# Editing a nanobody against a DUF3617 family protein

The target is a DUF3617 family protein from Alphaproteobacteria.

Target sequence: MFGQLRPGTWGIRERGEDRARRVCLRSERDLVQLRHRGQSCRRIVIEDNASAATIQYSCGGSGYGRTSIRRESPDLVQLRTDGFDGGAPFSFEAEGRRVGDCR

Starting nanobody, numbered sequentially along the chain: QVQLQESGGGLVQAGGSLRLSCAASGRTDGRDFMGWFRQAPGKEREFVTAIIFIGDITNYADSVKGRFTISRDNAKNTAYLQMNSLKPEDTAVYYCAGNDSPSGLSKPMKIYWGQGTQVTVSS

Predicted complex (target, then binder):
Amino acid sequence: MFGQLRPGTWGIRERGEDRARRVCLRSERDLVQLRHRGQSCRRIVIEDNASAATIQYSCGGSGYGRTSIRRESPDLVQLRTDGFDGGAPFSFEAEGRRVGDCR
Amino acid sequence: QVQLQESGGGLVQAGGSLRLSCAASGRTDGRDFMGWFRQAPGKEREFVTAIIFIGDITNYADSVKGRFTISRDNAKNTAYLQMNSLKPEDTAVYYCAGNDSPSGLSKPMKIYWGQGTQVTVSS
């Protein structure tokens, strides 16, 4: 799935929010680890095919996440991520859309 | 609805051991993990340990590594926390946590918490 996404800057908009956050998509980690950005975490692939992926990742004492991503086009994904960041749970859906090149 | 029931807390001398249990009951579409968090007076709740079922991955906070061991009995939907070499700093209310992970992108994962069990480590 991830090899079929266009590289570049992606806007990630959480459901219910008007603003998107920008992420430079350099690797799958940049879409998978939205609450654990920049951390090197152990990952387990639950599912990965042409149109969808589900990844679990563990950052030890920093937490855990599960991210499901559906590719609608090379420039558009729908995602859901759930887990905990330290002692704080998170659970949200978002839309990711490619908006340009990384700088 | 998932219910979590802890047991095994209590008062123990420093250097001692306790074993906590967390039994999960109720309907679930899927469960990805079970684990423990703790909260000492005046502090925020902190992660202690979890077992992630797919891949059988165990995670530990640095403060408990080598002293605490998480395990599970899948047939009983129960997780266990073996706490060895206990220190006064381990004194806290220990909360069991688990999830209900329904299939599909449209349904949120829900995290369920037990009522908490007090662990007190005296010097």

All structures and effects on binding described here are computed predictions, not measurements.

Trial 1. S101F/P102G changes two neighbours in the binder's CDR3. Ser101 hydrogen-bonds to target Arg66, while Pro102 has no steady contact. Binding after these edits is predicted to be stronger, and this variant becomes the template, the best design so far and the basis for further edits. Phe101 lies against target Tyr64, Arg66 and Asp82, and new hydrogen bonds run from binder Asn99 to target Tyr64 and from the backbone of binder Leu105 to target Arg80. The ring probably covers surface that serine leaves bare, though glycine may also help the loop settle.

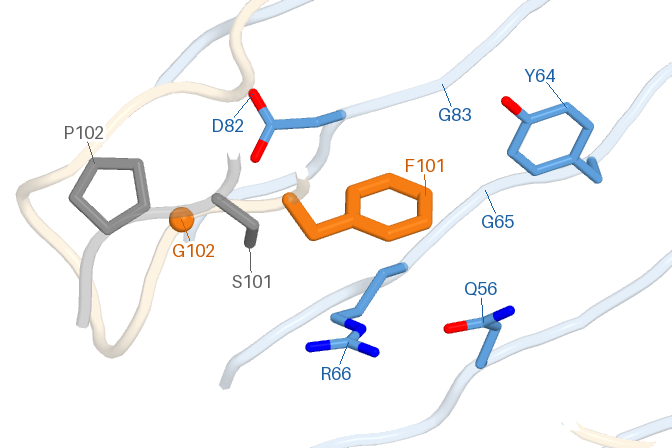
S101F/P102G near target Tyr64, Arg66 and Asp82, with old side chains in gray, new ones in orange and target residues in blue. Dashes in these pictures mark polar contacts in a single prediction; a bond that most other predictions lack is treated as absent in the text.

Trial 2. I57N/F101I replaces Ile57 in CDR2, which grazes target Arg42, Ile44 and Ser58, along with the ring that sits on Tyr64, Arg66 and Asp82. With these edits, the binder is expected to bind far less tightly, so the template stands. The variant cannot be placed reliably on the target. A branched isoleucine may be a poor substitute for a flat ring, but the polar residue at 57 could also be responsible.

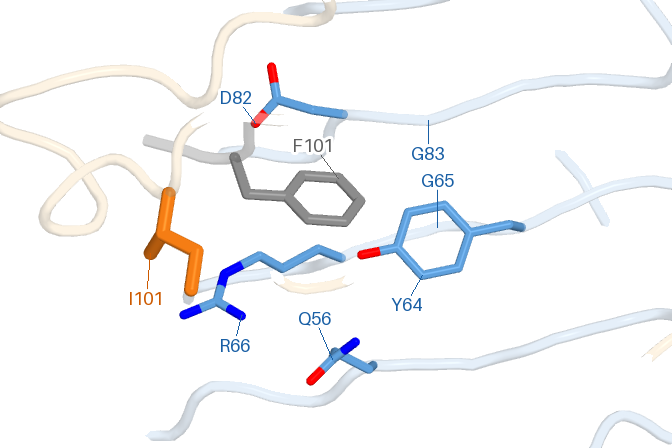
F101I beside target Tyr64, Arg66 and Asp82.

Trial 3. F33N/G55V/N59L/F101E spans all three CDRs. Binder Phe33 and Phe101 both rest on target Tyr64, Gly55 brushes target Ile44, and Asn59 hydrogen-bonds to target Ser58 while lying against Gly60. On the prediction, this binder may well bind far less avidly, and the edits are dropped. No convincing binding mode emerges. Removing two rings and a hydrogen bond while putting a carboxylate near target Asp82 offers several possible causes, which this trial cannot separate.

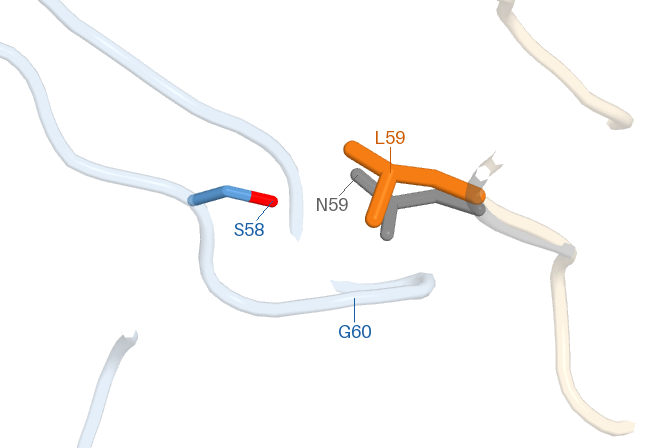
N59L near target Ser58 and Gly60, with the variant superposed on the template's pose.

Trial 4. D32T/L105Y alters Asp32 in CDR1, which forms a salt bridge with target Arg66, and Leu105 in CDR3, which nestles among target Ser68, Arg70, Gln78 and Leu79. Versus the template, the variant is predicted to bind far worse and is set aside. Its position on the target is too uncertain to show contacts. Tyrosine may be too large for the leucine's site, the lost charge pair may matter, or both.

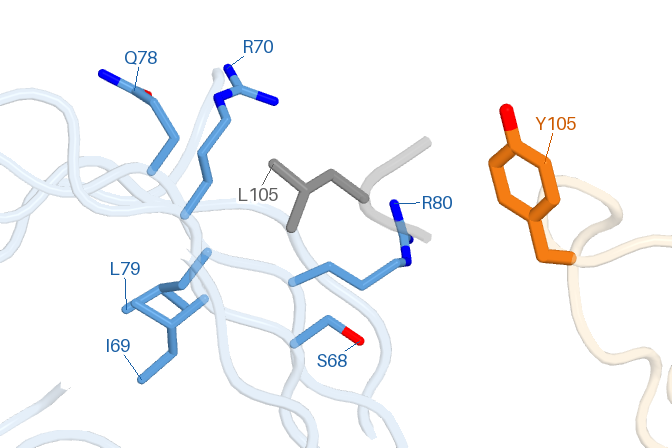
L105Y overlaid on the template's pose, among target Ser68, Arg70, Gln78 and Leu79.

Trial 5. S106R/P108K puts two positive charges into CDR3, where Ser106 skims target Arg80 and Glu93 and Pro108 leans on Arg80. If these edits go ahead, the template is predicted to be roughly matched as a binder, and it stays in place. Lys108 still lies against target Arg80, and Arg106 only just reaches it. Both charged tips can presumably stay in solvent, at little cost or benefit.

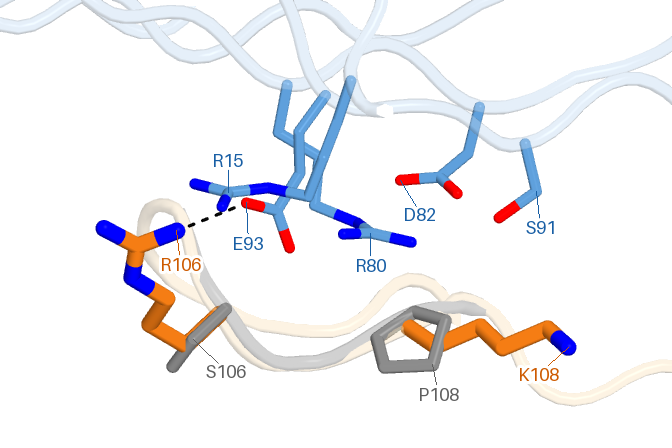
S106R/P108K near target Arg80, Asp82 and Glu93.

Trial 6. G55D adds an acidic side chain in CDR2, where the glycine makes glancing contact with target Ile44. Binding after G55D is computed to be weaker, and the edit is not kept. Asp55 now presses on Ile44, but the hydrogen bonds from binder Asn99 to target Tyr64 and from binder Leu105 to target Arg80 disappear. A carboxylate is a poor partner for a hydrocarbon side chain, and accommodating it may shift the binder enough to disturb CDR3.

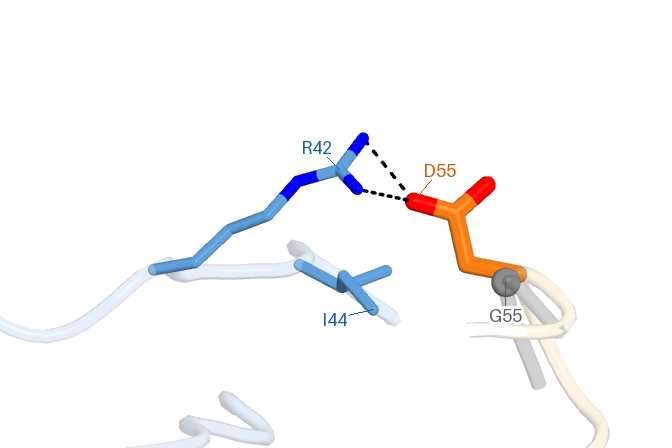
G55D beside target Arg42 and Ile44.

Trial 7. L105F enlarges the CDR3 leucine that contacts target Ser68, Arg70, Gln78 and Leu79 and hydrogen-bonds through its backbone to Arg80. With L105F, the binder is expected to bind less tightly, so leucine stays. Phe105 touches the same residues and reaches target Ile69 too, but the backbone hydrogen bond gives way to simple packing. The bulkier ring probably holds the main chain off the target's strand, which would also fit the tyrosine variant in trial 4.

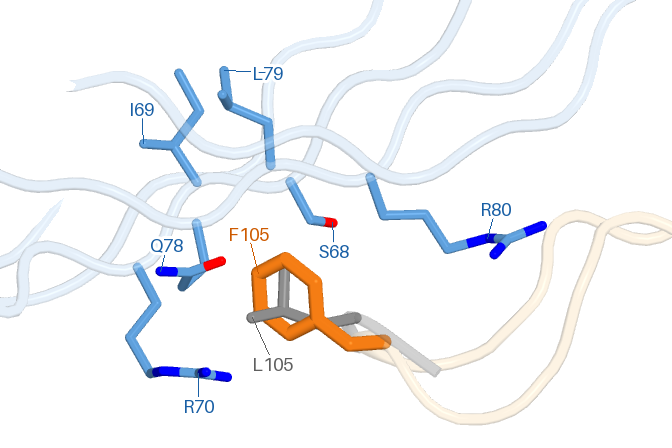
L105F among target Ser68, Ile69, Arg70, Gln78, Leu79 and Arg80.

Trial 8. N99R puts a long, charged side chain in place of the CDR3 asparagine that hydrogen-bonds to target Tyr64. As modelled, the binder may well bind far less avidly, and the template is unchanged. No dependable complex is found. Since this is a single edit, position 99 is clearly sensitive in the predictions. Arginine probably lacks room there, and it may also be repelled by nearby target Arg66.

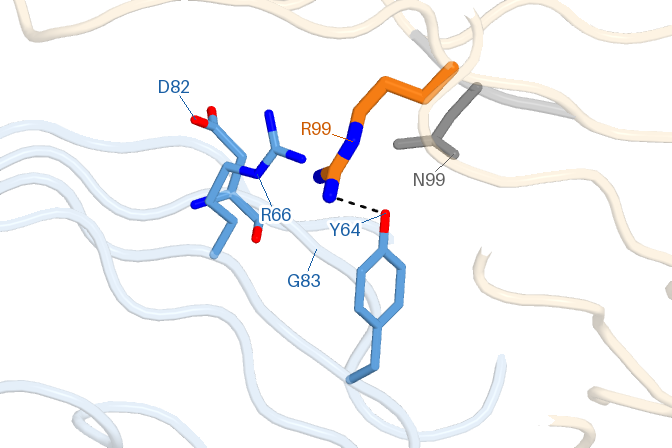
N99R near target Tyr64, Arg66 and Asp82.

Trial 9. I52A trims the CDR2 isoleucine that rests against target Tyr64. Versus the template, I52A is predicted to bind far worse, so Ile52 is retained. The binder no longer adopts a well-defined position. A methyl group presumably cannot fill the space beside the tyrosine ring, suggesting that this hydrophobic contact is one of the supports of the interface.

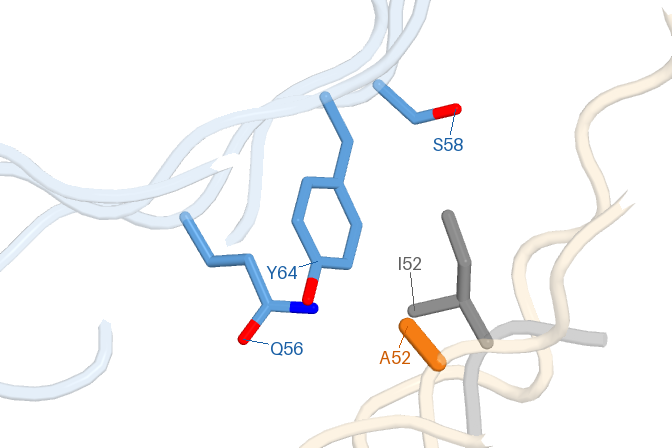
I52A beside target Gln56, Ser58 and Tyr64.

Trial 10. L105I swaps the CDR3 leucine for its isomer at the site formed by target Ser68, Arg70, Gln78 and Leu79. If L105I goes ahead, the template is predicted to be outperformed, so this variant takes its place. Ile105 keeps the backbone hydrogen bond to target Arg80 and trades Gln78 for Ile69 and Glu93, while binder Ile57 settles against target Ser58. The different branching seems to fit this patch without the bulk of an aromatic ring.

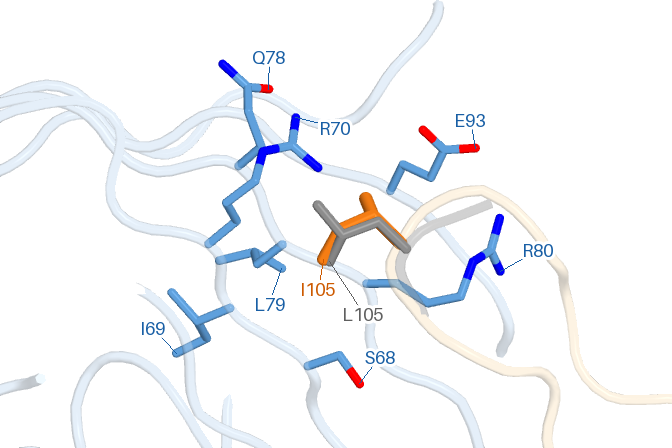
L105I among target Ser68, Ile69, Arg70, Leu79, Arg80 and Glu93.

Trial 11. D29S/F33E/D100E/I105L changes CDR1 and CDR3 together. Binder Asp29 and Asp100 have no persistent contacts, Phe33 lies on target Tyr64, and Ile105 occupies the site just described. Binding after these edits is predicted to be stronger, and all four enter the template. Glu33 stays against Tyr64 and adds a hydrogen bond to target Gln56, while Leu105 resumes its earlier contacts. Binder Ile57, Asn99 and Phe101 gain packing against target Ile44, Phe84 and Gln56 respectively, although binder Asp32 loses its salt bridge. Glu33 is a tempting explanation, since leucine fared less well than isoleucine in trial 10, but its contribution is not isolated.

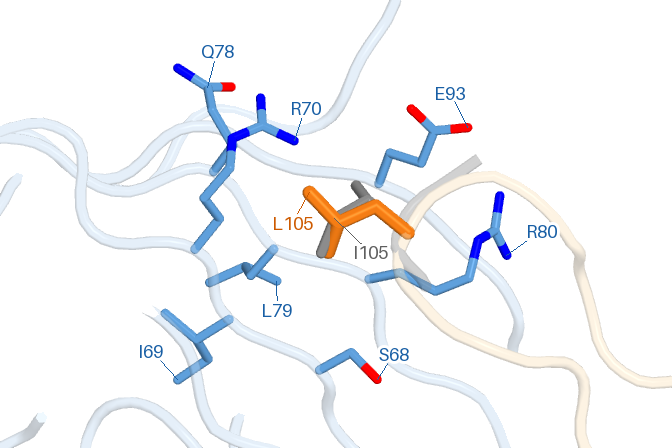
I105L among target Ser68, Arg70, Gln78, Leu79 and Arg80.

Trial 12. N99M removes the CDR3 amide that hydrogen-bonds to target Tyr64 and sits against both Tyr64 and Phe84. With N99M, the binder is expected to bind less tightly, and the edit is discarded. Met99 keeps only the Phe84 contact. Binder Glu33 leaves Tyr64 and forms a salt bridge with target Arg66, and Phe101 loses touch with target Gln56 and Gly65. Together with N99R, this suggests that the position needs a short polar side chain to engage the tyrosine.

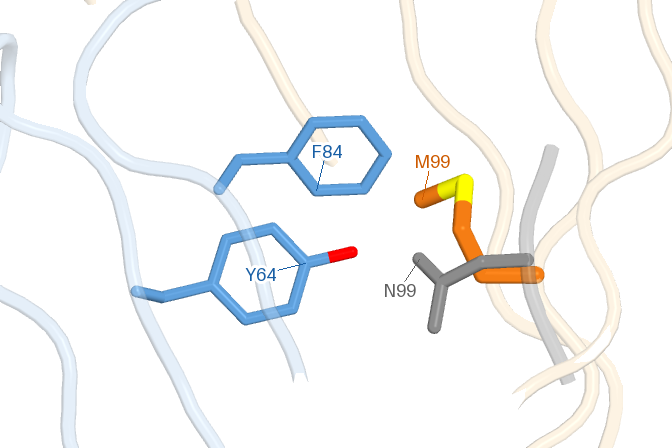
N99M beside target Tyr64 and Phe84.

Trial 13. N59Y/F101Y/G104S/P108L enlarges four residues. In CDR2, Asn59 hydrogen-bonds to target Ser58. In CDR3, Phe101 covers the patch around target Tyr64 and Arg66, Gly104 grazes target Ser68 and Arg80, and Pro108 leans on Arg80. By the computation, this binder may well bind far less avidly, so the template holds. There is no trustworthy arrangement to inspect. Crowding at 59 or a buried hydroxyl at 101 is plausible, but any of the edits could contribute.

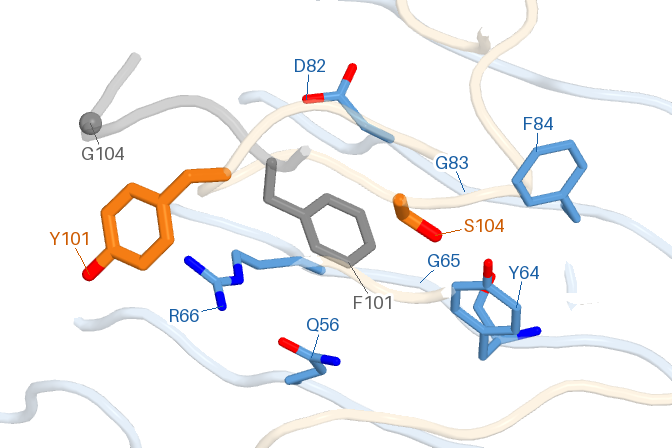
F101Y/G104S superposed on the template's pose, near target Gln56, Tyr64, Arg66 and Asp82.

Trial 14. N99K/G104R/P108I/I111L lies wholly within CDR3. Asn99 engages target Tyr64 and Phe84, Gly104 and Pro108 sit by target Arg80, and Ile111 contacts target Phe84 and Pro89. Versus the template, the variant is modelled as binding far worse and is dropped. It finds no clear seat on the target. Lys99 recalls the arginine of trial 8 and could be sufficient cause, though Arg104 also brings bulk and positive charge toward target Arg80.

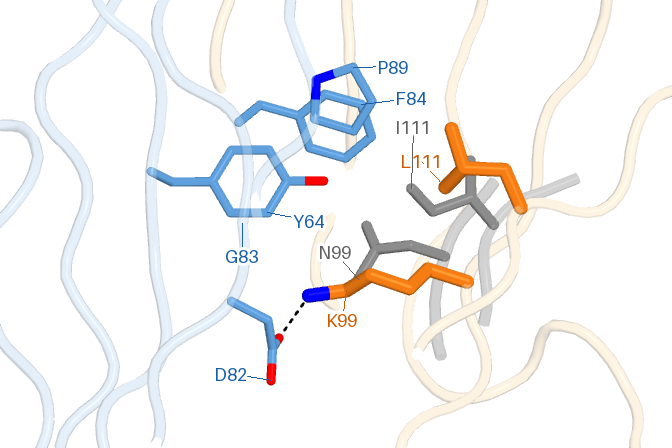
N99K/I111L near target Tyr64, Phe84 and Pro89.

Trial 15. A50P/P108D replaces Ala50 in CDR2, which lightly touches target Tyr64, and Pro108 in CDR3, which rests on target Arg80. If these edits go ahead, the template is predicted to remain by far the better binder, so it is kept. The complex is too uncertain to tell whether Asp108 pairs with Arg80. Proline removes a backbone NH and may distort the strand leading into CDR2, while the aspartate could be repelled by target Asp82. Neither edit is tested alone.

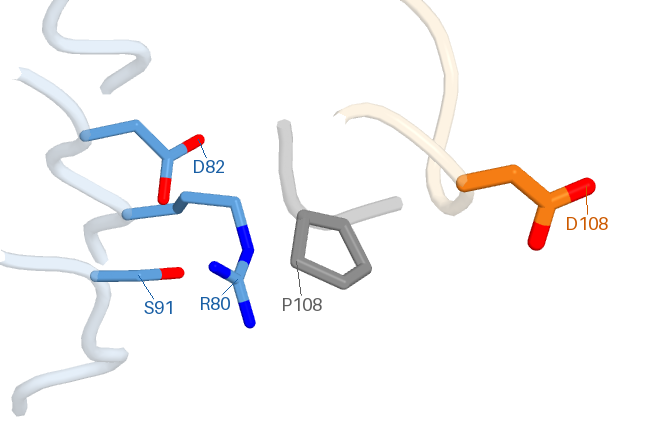
P108D overlaid on the template's pose, near target Arg80, Asp82 and Ser91.

Trial 16. N59R lengthens the CDR2 residue that hydrogen-bonds to target Ser58 and lies against Gly60. Binding after N59R is predicted to be far weaker, and asparagine stays. Arg59 touches target Ser58 and Tyr64 without making the hydrogen bond, while binder Ile52 comes off Tyr64 and binder Ile54 comes off target Ile44. The long side chain appears to pry CDR2 away, consistent with the poor showing of the variants carrying leucine or tyrosine here.

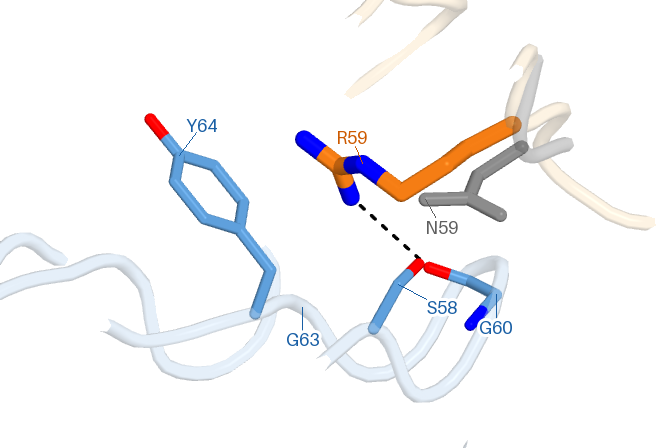
N59R beside target Ser58, Gly60 and Tyr64.

Trial 17. E33F/G55D restores the original CDR1 phenylalanine and adds an aspartate to CDR2. Glu33 hydrogen-bonds to target Gln56 and lies on Tyr64, whereas Gly55 now has no steady contact. With these edits, the binder is expected to bind less tightly, and neither is kept. Phe33 contacts target Tyr64 and Phe84, Asp55 meets target Ile44 and forms a salt bridge with Arg42, and binder Asp32 pairs again with target Arg66. However, binder Asn99 loses its hydrogen bond to Tyr64 and its packing on Phe84, and framework Arg45 releases the backbone of target Gly87. The salt bridges apparently do not compensate. G55D alone also broke the Asn99 hydrogen bond, so the decline cannot be assigned to E33F.

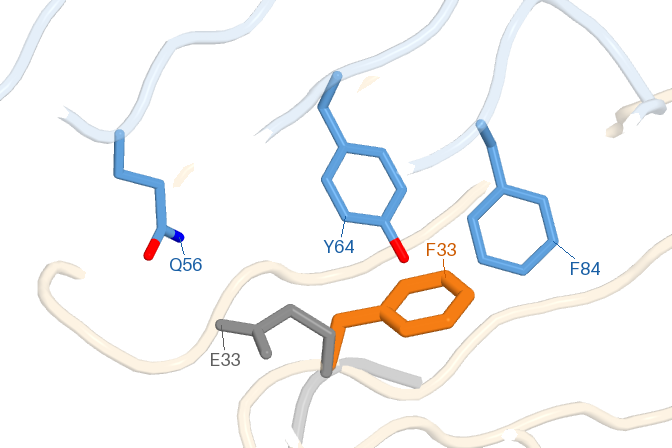
E33F beside target Gln56, Tyr64 and Phe84.

Trial 18. K107P puts a proline in CDR3, where the lysine only skims target Arg80 and Asp82. On the prediction, the binder may well bind less avidly, and the template is unchanged. Pro107 still grazes Arg80 and binder Leu105 gains packing there, but binder Met109 loses its backbone hydrogen bond to target Asp82. Proline probably restricts the loop in a way that misaligns the main chain two residues along.

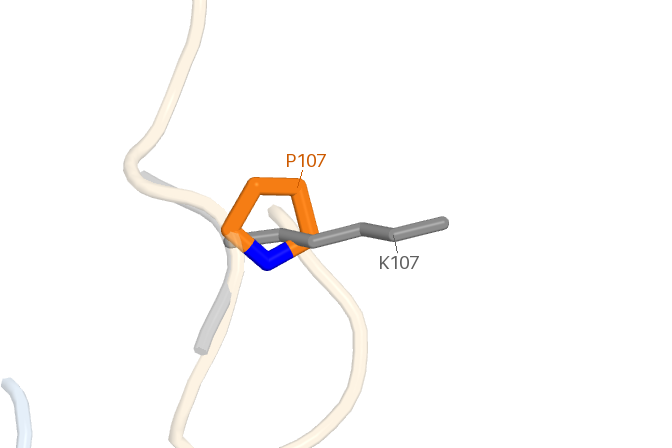
K107P, with no target residue close enough to be drawn.

The best design overall comes from trial 11. It carries D29S/F33E/D100E/S101F/P102G relative to the start and is predicted to bind far better, with moderate confidence in the modelled interface.

Final sequence: QVQLQESGGGLVQAGGSLRLSCAASGRTSGRDEMGWFRQAPGKEREFVTAIIFIGDITNYADSVKGRFTISRDNAKNTAYLQMNSLKPEDTAVYYCAGNEFGSGLSKPMKIYWGQGTQVTVSS

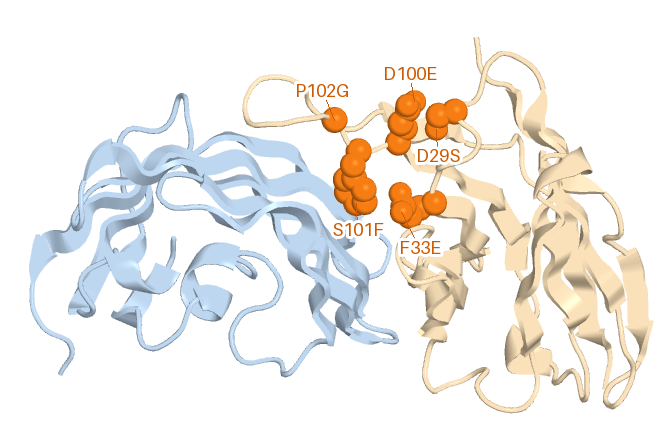
The final complex, with the target in pale blue, the binder in pale orange and side chains that differ from the start as orange spheres.

The predictions favor a binder that covers the target's strands and fits closely around its Tyr64. On the binder, that means a substantial hydrophobic side chain at 52, as in Ile52, and short hydrogen-bonding amides at 99 and 59, facing target Tyr64 and Ser58 respectively. Single edits support all three. Phe101 and Glu33 complete the cluster with a flat ring and a hydrogen bond to target Gln56, though each arrives alongside other edits. Around them, binder Ile54 and Ile57 cover target Ile44, while binder Phe37, Met109, Ile111 and Trp113 surround target Phe84.

Along CDR3, the predictions favor a medium-sized aliphatic residue at 105, with isoleucine ahead of leucine in the only direct comparison, and a backbone able to hydrogen-bond to target Arg80 and Asp82. Positive charges are tolerated together at 106 and 108 but bring no gain. The binder residues to avoid are long side chains at 59 or 99, alanine at 52, aspartate at 55, an aromatic ring at 105 and proline at 107. In these predictions, extra packing or a new salt bridge generally fails to repay the loss of an existing hydrogen bond to the target's strands.